# Designing a minibinder for a Flavobacteriaceae ferredoxin subunit

The target is the ferredoxin subunit of a nitrite reductase or ring-hydroxylating dioxygenase from Flavobacteriaceae, or possibly one domain of it. No binder here has been made or tested; all structures and binding effects are predictions.

Target sequence: MKKLIIPFCFLLLSGCVDNTTIINNCFLNVYISGTINLNNPQFLNLQVPLGYASATIDGRDLLIIKSTSSYKAYDLECPEADCSDKMTFDGLKLICPCSKKEYNSLNGSPIDGEGCFALEYNVMQTNNSTLQITR

Starting design: NGEEEREMEELIEELVELLEEQIIKNKLEVEIGIMLIMMLIRFLEEAESEEEQREIYEDFLRVVKSIARAQQ

The predicted pose of the binder on its target:
């Protein structure tokens, strides 16, 4: 009885490995915590699928995209830290204006080759009109 | 253009096959696949030429390859 409980607890602990957030090594010590109000006219495009808008939270410029069932948010700083200008968004890709390097908006990965990912923030909708954006 | 030109039918077939592969192998969430398809339709609706449509398919294929590479 007790011997079976110990192996079972190990399986539960192994199944609870909480490495859901991979550390973005290109954005060390970037932390934000803030909310946006979806009823603000600035964010009206976020009420339709694939709509997007920008926001500033804790001094960081963000792109927010309405997906099919939730939202995605990306930091607009070029992930290679090689540009003082913000990335642009063409409806699919984030583009660094200095290097012209491209990052997909679905997971932040670089489109050509390997390297830094665009930094994705956690987005949670806490009610019908409020997004909480954190890292 | 200075790059190898591909026929649009080949691009579409490759894109569909790769998307199906990623979804079937559980490497791509169905919601992400739907999002990609909706984005694709929106881009194609705004395209004004066959060359723009081809460029859109090429871009989407590059994106799906990037996602597949990242999830390896």
């Amino acid at each position: 009885m007790k011997k079976l409980i110990i192996p079972f607890c190990f399986l539960l602990l192994s199944g609870c490995v909480d490495n859901t957030t991979i550390i973005n090594n290109c954005f060390l010590n970037v932390y934000i915590s803030g909310t946006i109000n979806l009823n603000n006219p600035q964010f009206l495009n976020l009420q339709v699928p694939l709509g997007y808008a920008s926001a500033t939270i804790d001094g960081r410029d963000l792109l927010i995209i309405k997906s099919t069932s939730s939202y995605k948010a990306y930091d607009l700083e070029c992930p290679e830290a090689d540009c003082s200008d913000k990335m642009t968004f063409d409806g699919l890709k984030l583009i660094c204006p200095c290097s012209k390097k491209e990052y997909n908006s679905l997971n932040g990965s670089p489109i050509d080759g390997e390297g830094c990912f665009a930094l994705e923030y956690n987005v949670m909708q806490t009610n019908n009109s409020t997004l909480q954006i954190t890292r | 253009n200075g790059e190898e030109e591909r026929e649009m039918e080949e691009l579409i077939e490759e894109l569909v096959e790769l998307l199906e592969e990623q979804i079937i192998k559980n490497k791509l969430e169905v919601e992400i696949g739907i999002m990609l398809i909706m984005m694709l339709i929106r881009f194609l609706e705004e395209a004004e030429s066959e060359e723009e449509q081809r460029e859109i398919y090429e871009d989407f294929l590059r994106v799906v390859k990037s996602i597949a590479r990242a999830q390896q």

The 72-residue binder rests its second and third helices against the target. On helix 2, I32, M35, L36, M38, M39 and F43 cover a hydrophobic surface built around target L50, L92 and L106, while the binder's E31 hydrogen-bonds to target S69. Helix 3 mixes packing with polar contacts: its D59 and R62 form salt bridges, and its S66 and R69 hydrogen-bond to the target loop around P110. Mutations always refer to the binder.

1. The first round is E31L/L36V/S66L. Originally, E31 bonds to target S69, L36 lies against target L106, and S66 bonds to target N104, S109 and the P110 backbone. The variant is a far poorer predicted binder than the start and cannot be placed reliably. Leucine side chains cannot supply those hydrogen bonds, a plausible but unisolated cause.

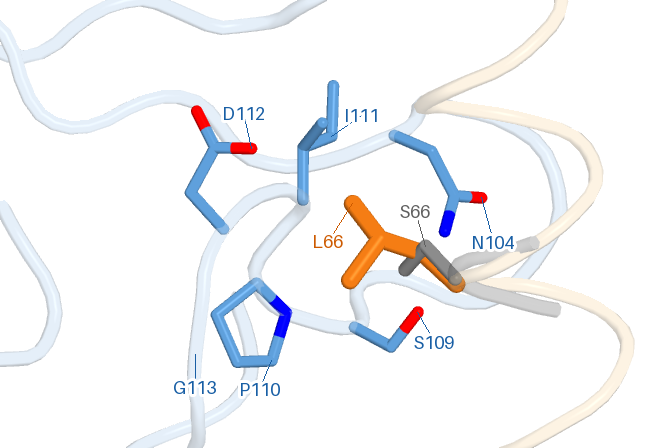
S66L overlaid on the earlier pose near target N104, S109 and P110, with the old side chain gray, the new one orange and target residues blue. The close-ups each come from a single predicted structure, whose polar contacts are dashed; a bond that most other predictions lack is treated as absent in the text.

2. M39H/F43Y/F60Q changes residues that touch target L50 and L106, G91 and L92, and L92, respectively. Expected affinity falls sharply. H39 bonds to the backbone of target G91, but Y43 and Q60 make only glancing contact, and the binder's S66 loses hydrogen bonds. Polar groups probably suit this leucine-rich surface badly.

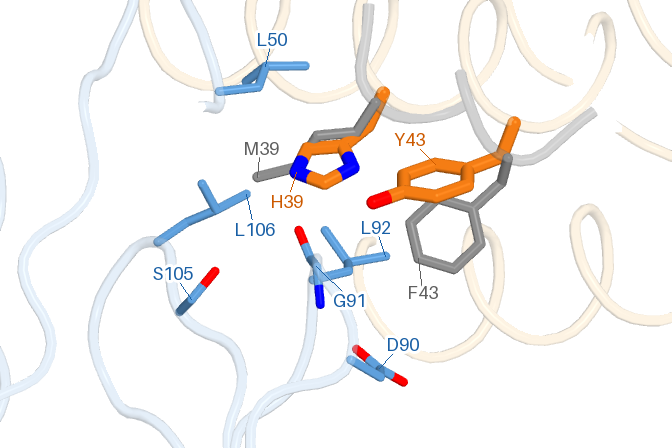
M39H and F43Y near target L50, G91 and L92.

3. In I32Y/M38V/F43L, the outgoing residues touch target L106, P49 and L50, and G91 and L92, respectively. Predicted binding is about unchanged, so the starting design stays. Y32 adds a bond to the backbone of target L106, while V38 and L43 cover less of the target; gains and losses may cancel.

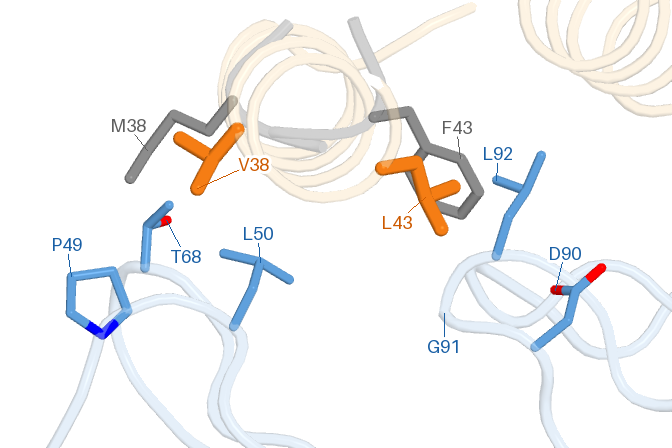
F43L and M38V near target P49, L50, G91 and L92.

4. I32N/D59I replaces an isoleucine resting on target L106 and an aspartate salt-bridged to target K93. This is a better predicted binder and becomes the best design so far. N32 keeps the packing and hydrogen-bonds to target K72. I59 makes little contact, but the binder's R62 no longer sits near the like-charged target K93. Either effect might outweigh the lost salt bridge.

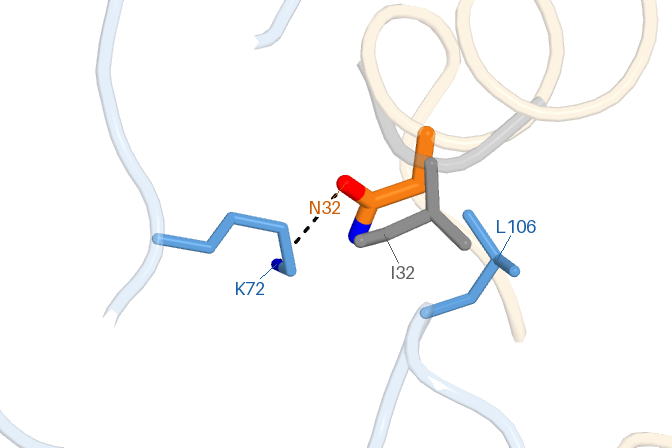
I32N near target K72 and L106, with the old binder overlaid on the new pose.

5. N32V/R42Y/F43N alters helix 2, where N32 meets target K72 and L106, R42 meets target L50, and F43 covers target G91 and L92. The result is far inferior by the score. V32 keeps only its packing, and neither Y42 nor N43 holds a steady contact, suggesting that their end of the helix loses its grip.

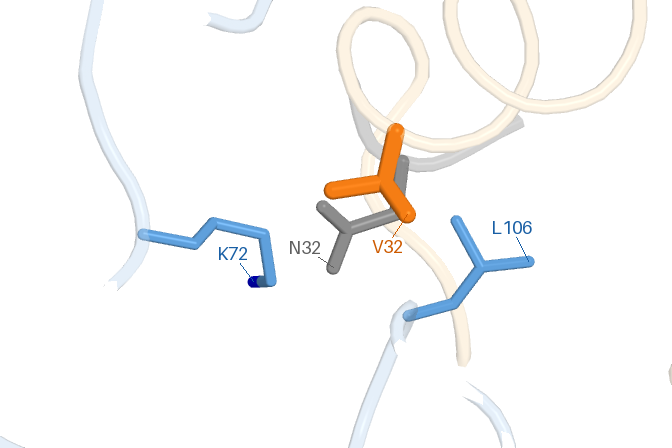
N32V beside target K72 and L106.

6. I12A/E48D/I67V changes two residues without steady target contacts, in helix 1 and a loop, plus I67, which grazes target N104, L106, N107 and S109. The mutations are expected to enhance affinity and are carried forward. V67 settles against target N104 and L106, and its backbone bonds to target N107. The smaller side chain may seat helix 3 better, though the other mutations could contribute.

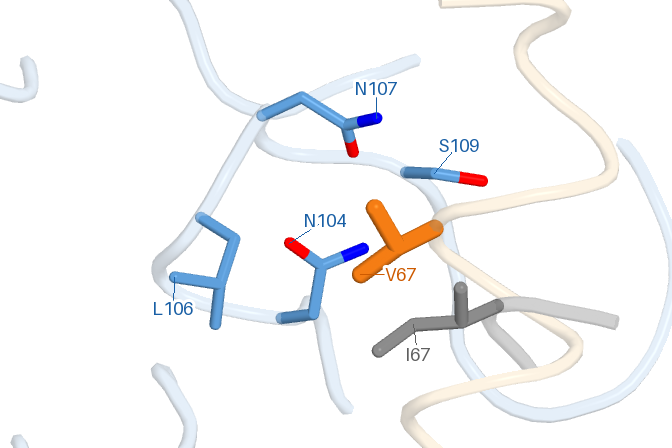
I67V among target N104, L106, N107 and S109.

7. E50L/Q53M/A70G lies in helix 3; of the old residues, only A70 steadily touches the target, at F117. The variant is superior by the score and becomes the best design so far. G70 only brushes the target. The binder's R62 regains a salt bridge to target E102, lost in round 6, while N32 loses its bond to target K72. These contacts do not clearly explain the gain.

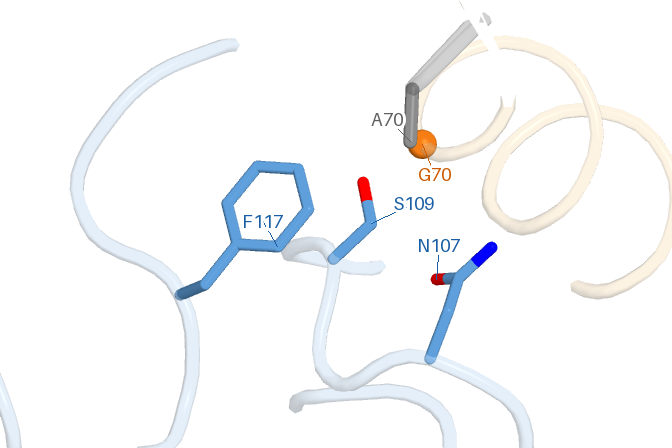
A70G near target N107, S109 and F117.

8. Next comes M38R/R69K. M38 lies on target L50, and R69 bonds to the backbone of target P110 and I111. A weaker binder is expected. R38 retains the packing, but K69 turns to target G113 and E114. Its new salt bridge may not repay the loss of arginine's backbone bonds.

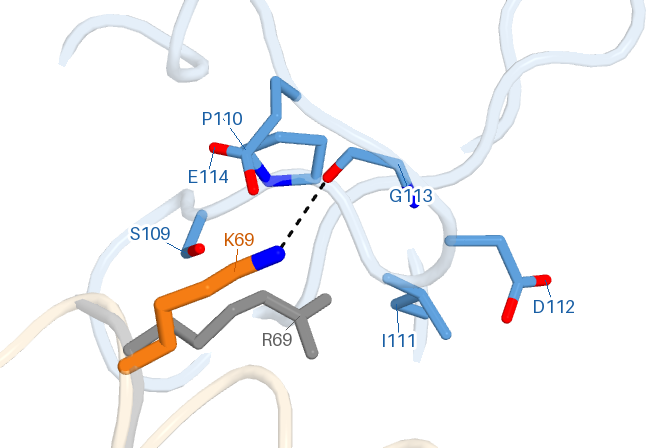
R69K beside the target loop from S109 to E114.

9. E31N/R62S replaces a glutamate now bonded to target S67, T68 and S69, and an arginine paired with target E102 and D112. The pair is expected to reduce affinity. N31 just skims target T68, as S62 does target I111; both seem too short to keep the old bonds.

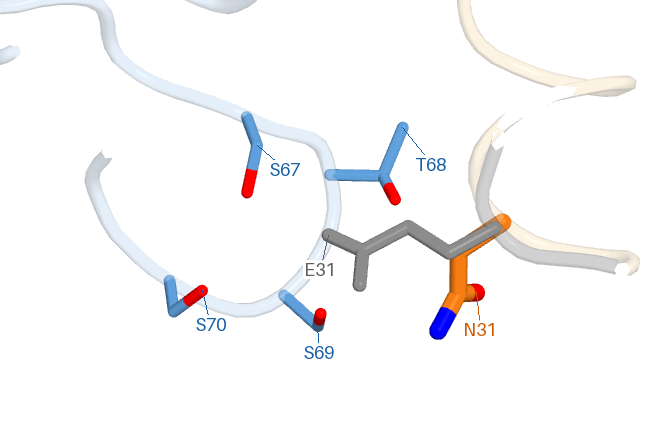
E31N near target S67, T68 and S69.

10. In L36K/V67I/G70I, the old L36 and V67 both touch target L106, and G70 lies lightly against target N107, S109 and F117. The variant is a much poorer predicted binder, with no dependable pose. A charge beside the target's leucine and extra bulk along helix 3 are both plausible causes.

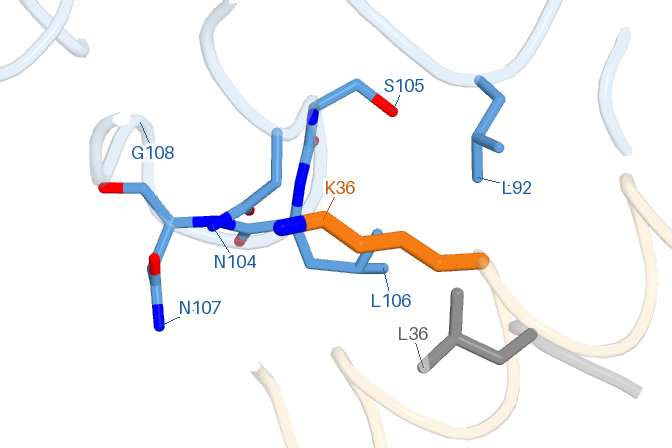
L36K overlaid on the earlier pose near target L92 and L106.

11. M35V/R69D exchanges a methionine spanning target L50, S67, T68 and L106, and the arginine bonded to target P110 and I111. By the score it is roughly level, and it is not kept. V35 reaches only target L106, and D69 hardly makes contact. A new bond from the binder's E31 to target S70 may compensate, but the tolerance is largely unexplained.

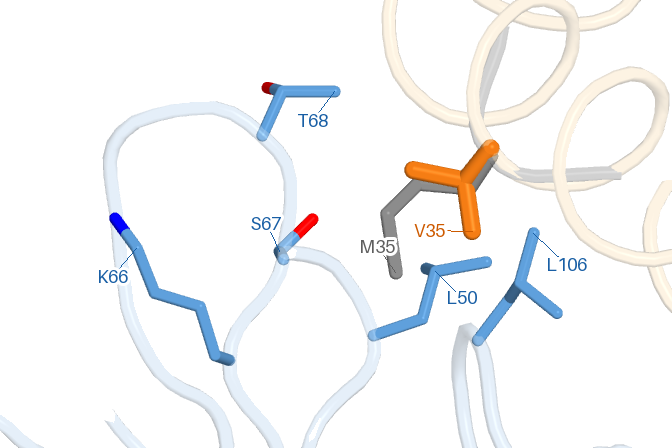
M35V near target L50, S67, T68 and L106.

12. E31S/S66A/R69I changes the residue bonded to the target's S67–S69 loop and both residues bonded to its P110 backbone. Predicted binding is far weaker, and no reliable placement emerges. Removing polar anchors from both helices at once is the likely reason.

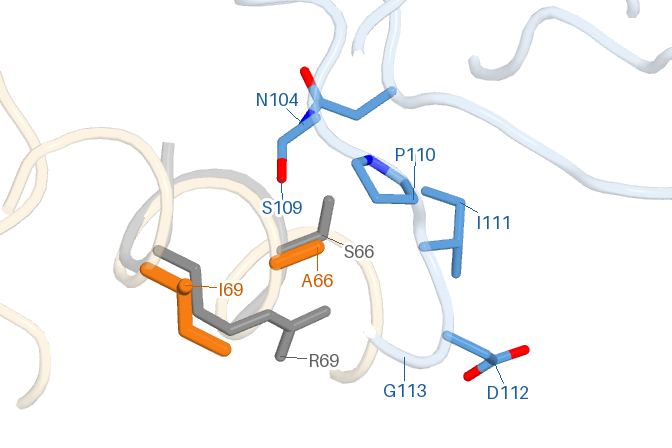
S66A and R69I overlaid on the earlier pose near target N104, S109, P110 and I111.

13. M35S/S66K/R69F replaces the methionine between target L50 and L106, along with the same partners of target P110. This is expected to be a much weaker binder, again with an uncertain pose. Serine offers little packing, and lysine probably fits poorly where S66 sits against the target loop.

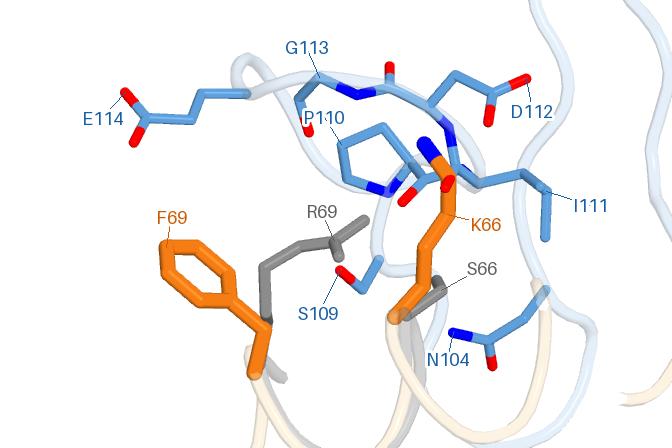
S66K and R69F overlaid on the earlier pose near target N104, S109, P110 and I111.

14. E31Q/F43K changes the glutamate at the target's S67–S69 loop and the phenylalanine covering target D90, G91 and L92. The design is inferior by the score. Q31 bonds only to target T68, and K43 trades packing for a bond to the target D90 backbone. The carboxylate and the ring may each engage their loop more fully.

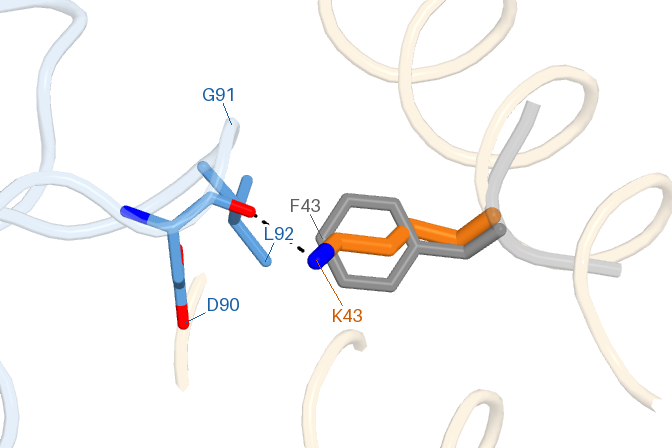
F43K beside target D90, G91 and L92.

15. M39L/F43Y/F60R alters three residues that all touch target L92. It gives a poorer predicted binder. R60 keeps that contact, but L39 reaches only target L50, and Y43 bonds to the target D90 backbone instead of packing. Thinner hydrophobic cover over target L92 is a likely cost.

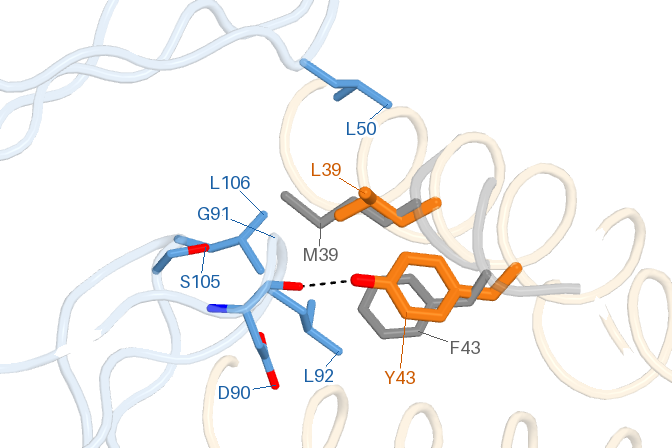
M39L and F43Y near target L50, D90, L92 and L106.

16. In M39R/G70P, the methionine bridges target L50, L92 and L106, and the glycine lightly meets target N107, S109 and F117. Expected affinity drops steeply. R39 contacts target L50 and G91, and the binder's S66 loses bonds to the target backbone. Charge among the leucines, or proline distorting helix 3, could be responsible.

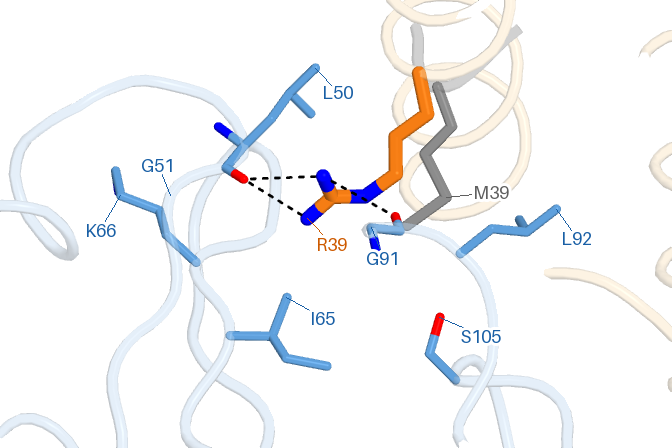
M39R near target L50, G91 and L92.

17. M35F/S66D/R69S revisits the methionine that reaches target S67 and T68, and both partners of target P110. These mutations are expected to reduce affinity. F35 touches only target L50 and L106, D66 loses the serine's hydrogen bonds, and S69 has no lasting contact. Helix 3 is probably held more loosely.

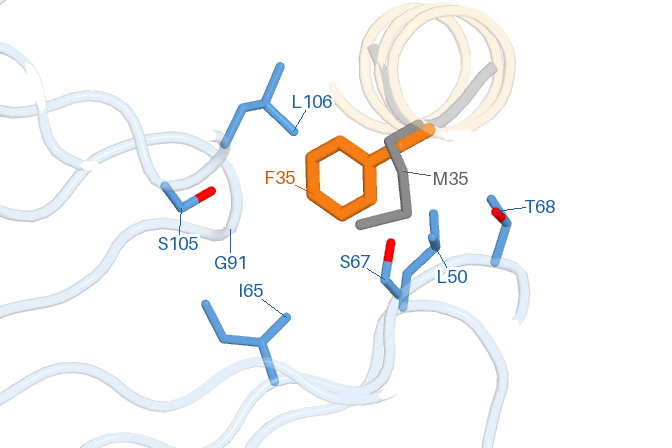
M35F near target L50, S67, T68 and L106.

18. E31L/R69Y replaces residues hydrogen-bonded to the target's S67–S69 loop and its P110–I111 backbone. The variant is a poorer predicted binder, and its pose shifts. L31 only grazes its loop, while Y69 leans on target E114. Since round 11 tolerates losing R69, the change at position 31 may matter more.

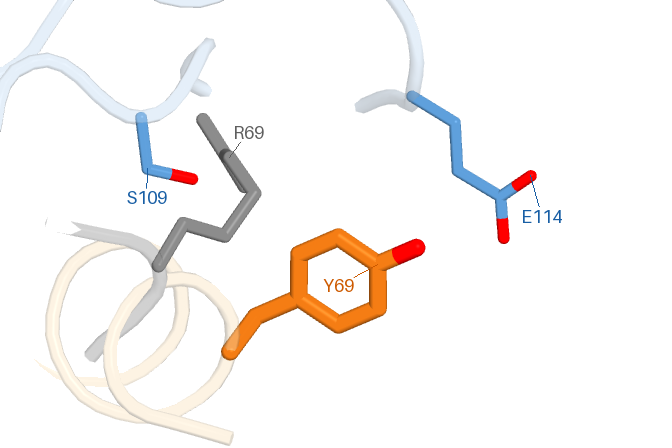
R69Y near target S109 and E114, with the old binder overlaid on the new pose.

The best design overall comes from round 7 and carries I12A/I32N/E48D/E50L/Q53M/D59I/I67V/A70G. It is a far better predicted binder than the start, with a confidently modelled interface.

Final design: NGEEEREMEELAEELVELLEEQIIKNKLEVENGIMLIMMLIRFLEEADSLEEMREIYEIFLRVVKSVARGQQ

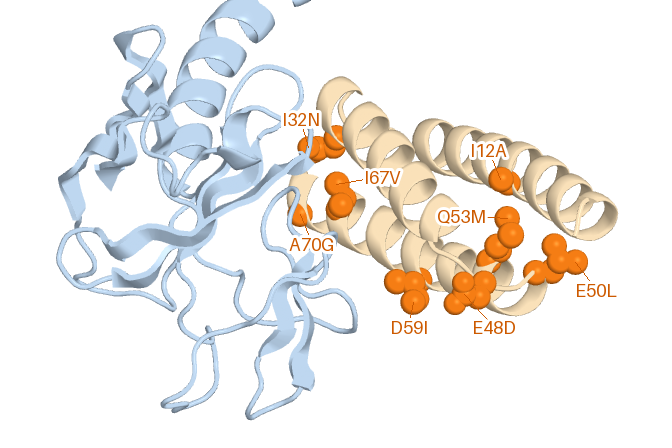
The final complex, with the target pale blue, the binder pale orange and side chains that differ from the start as orange spheres.

The predictions favor a hydrophobic center flanked by polar anchors, although every round combines mutations, so single-position preferences are inferences. Binder M35, L36, M38, M39, F43, F60 and V63 cover target L50, L92 and L106. Smaller nonpolar residues appear tolerable at 35, 38 and 43, whereas every variant with a polar or charged group at 36, 39, 43 or 60 fares worse.

Around that center, the predictions favor glutamate at binder position 31 for the target's S67–S69 loop, arginine at 62 for target E102 and D112, and serine at 66 for target N104, S109 and P110. Arginine at 69 bonds to the target backbone but seems dispensable in at least one combination. Compact residues, valine at 67 and glycine at 70, accompany predicted gains. The changes to avoid are charge over the target's leucines, bulk or proline at binder position 70, and loss of the hydrogen bonds made by binder E31 and S66.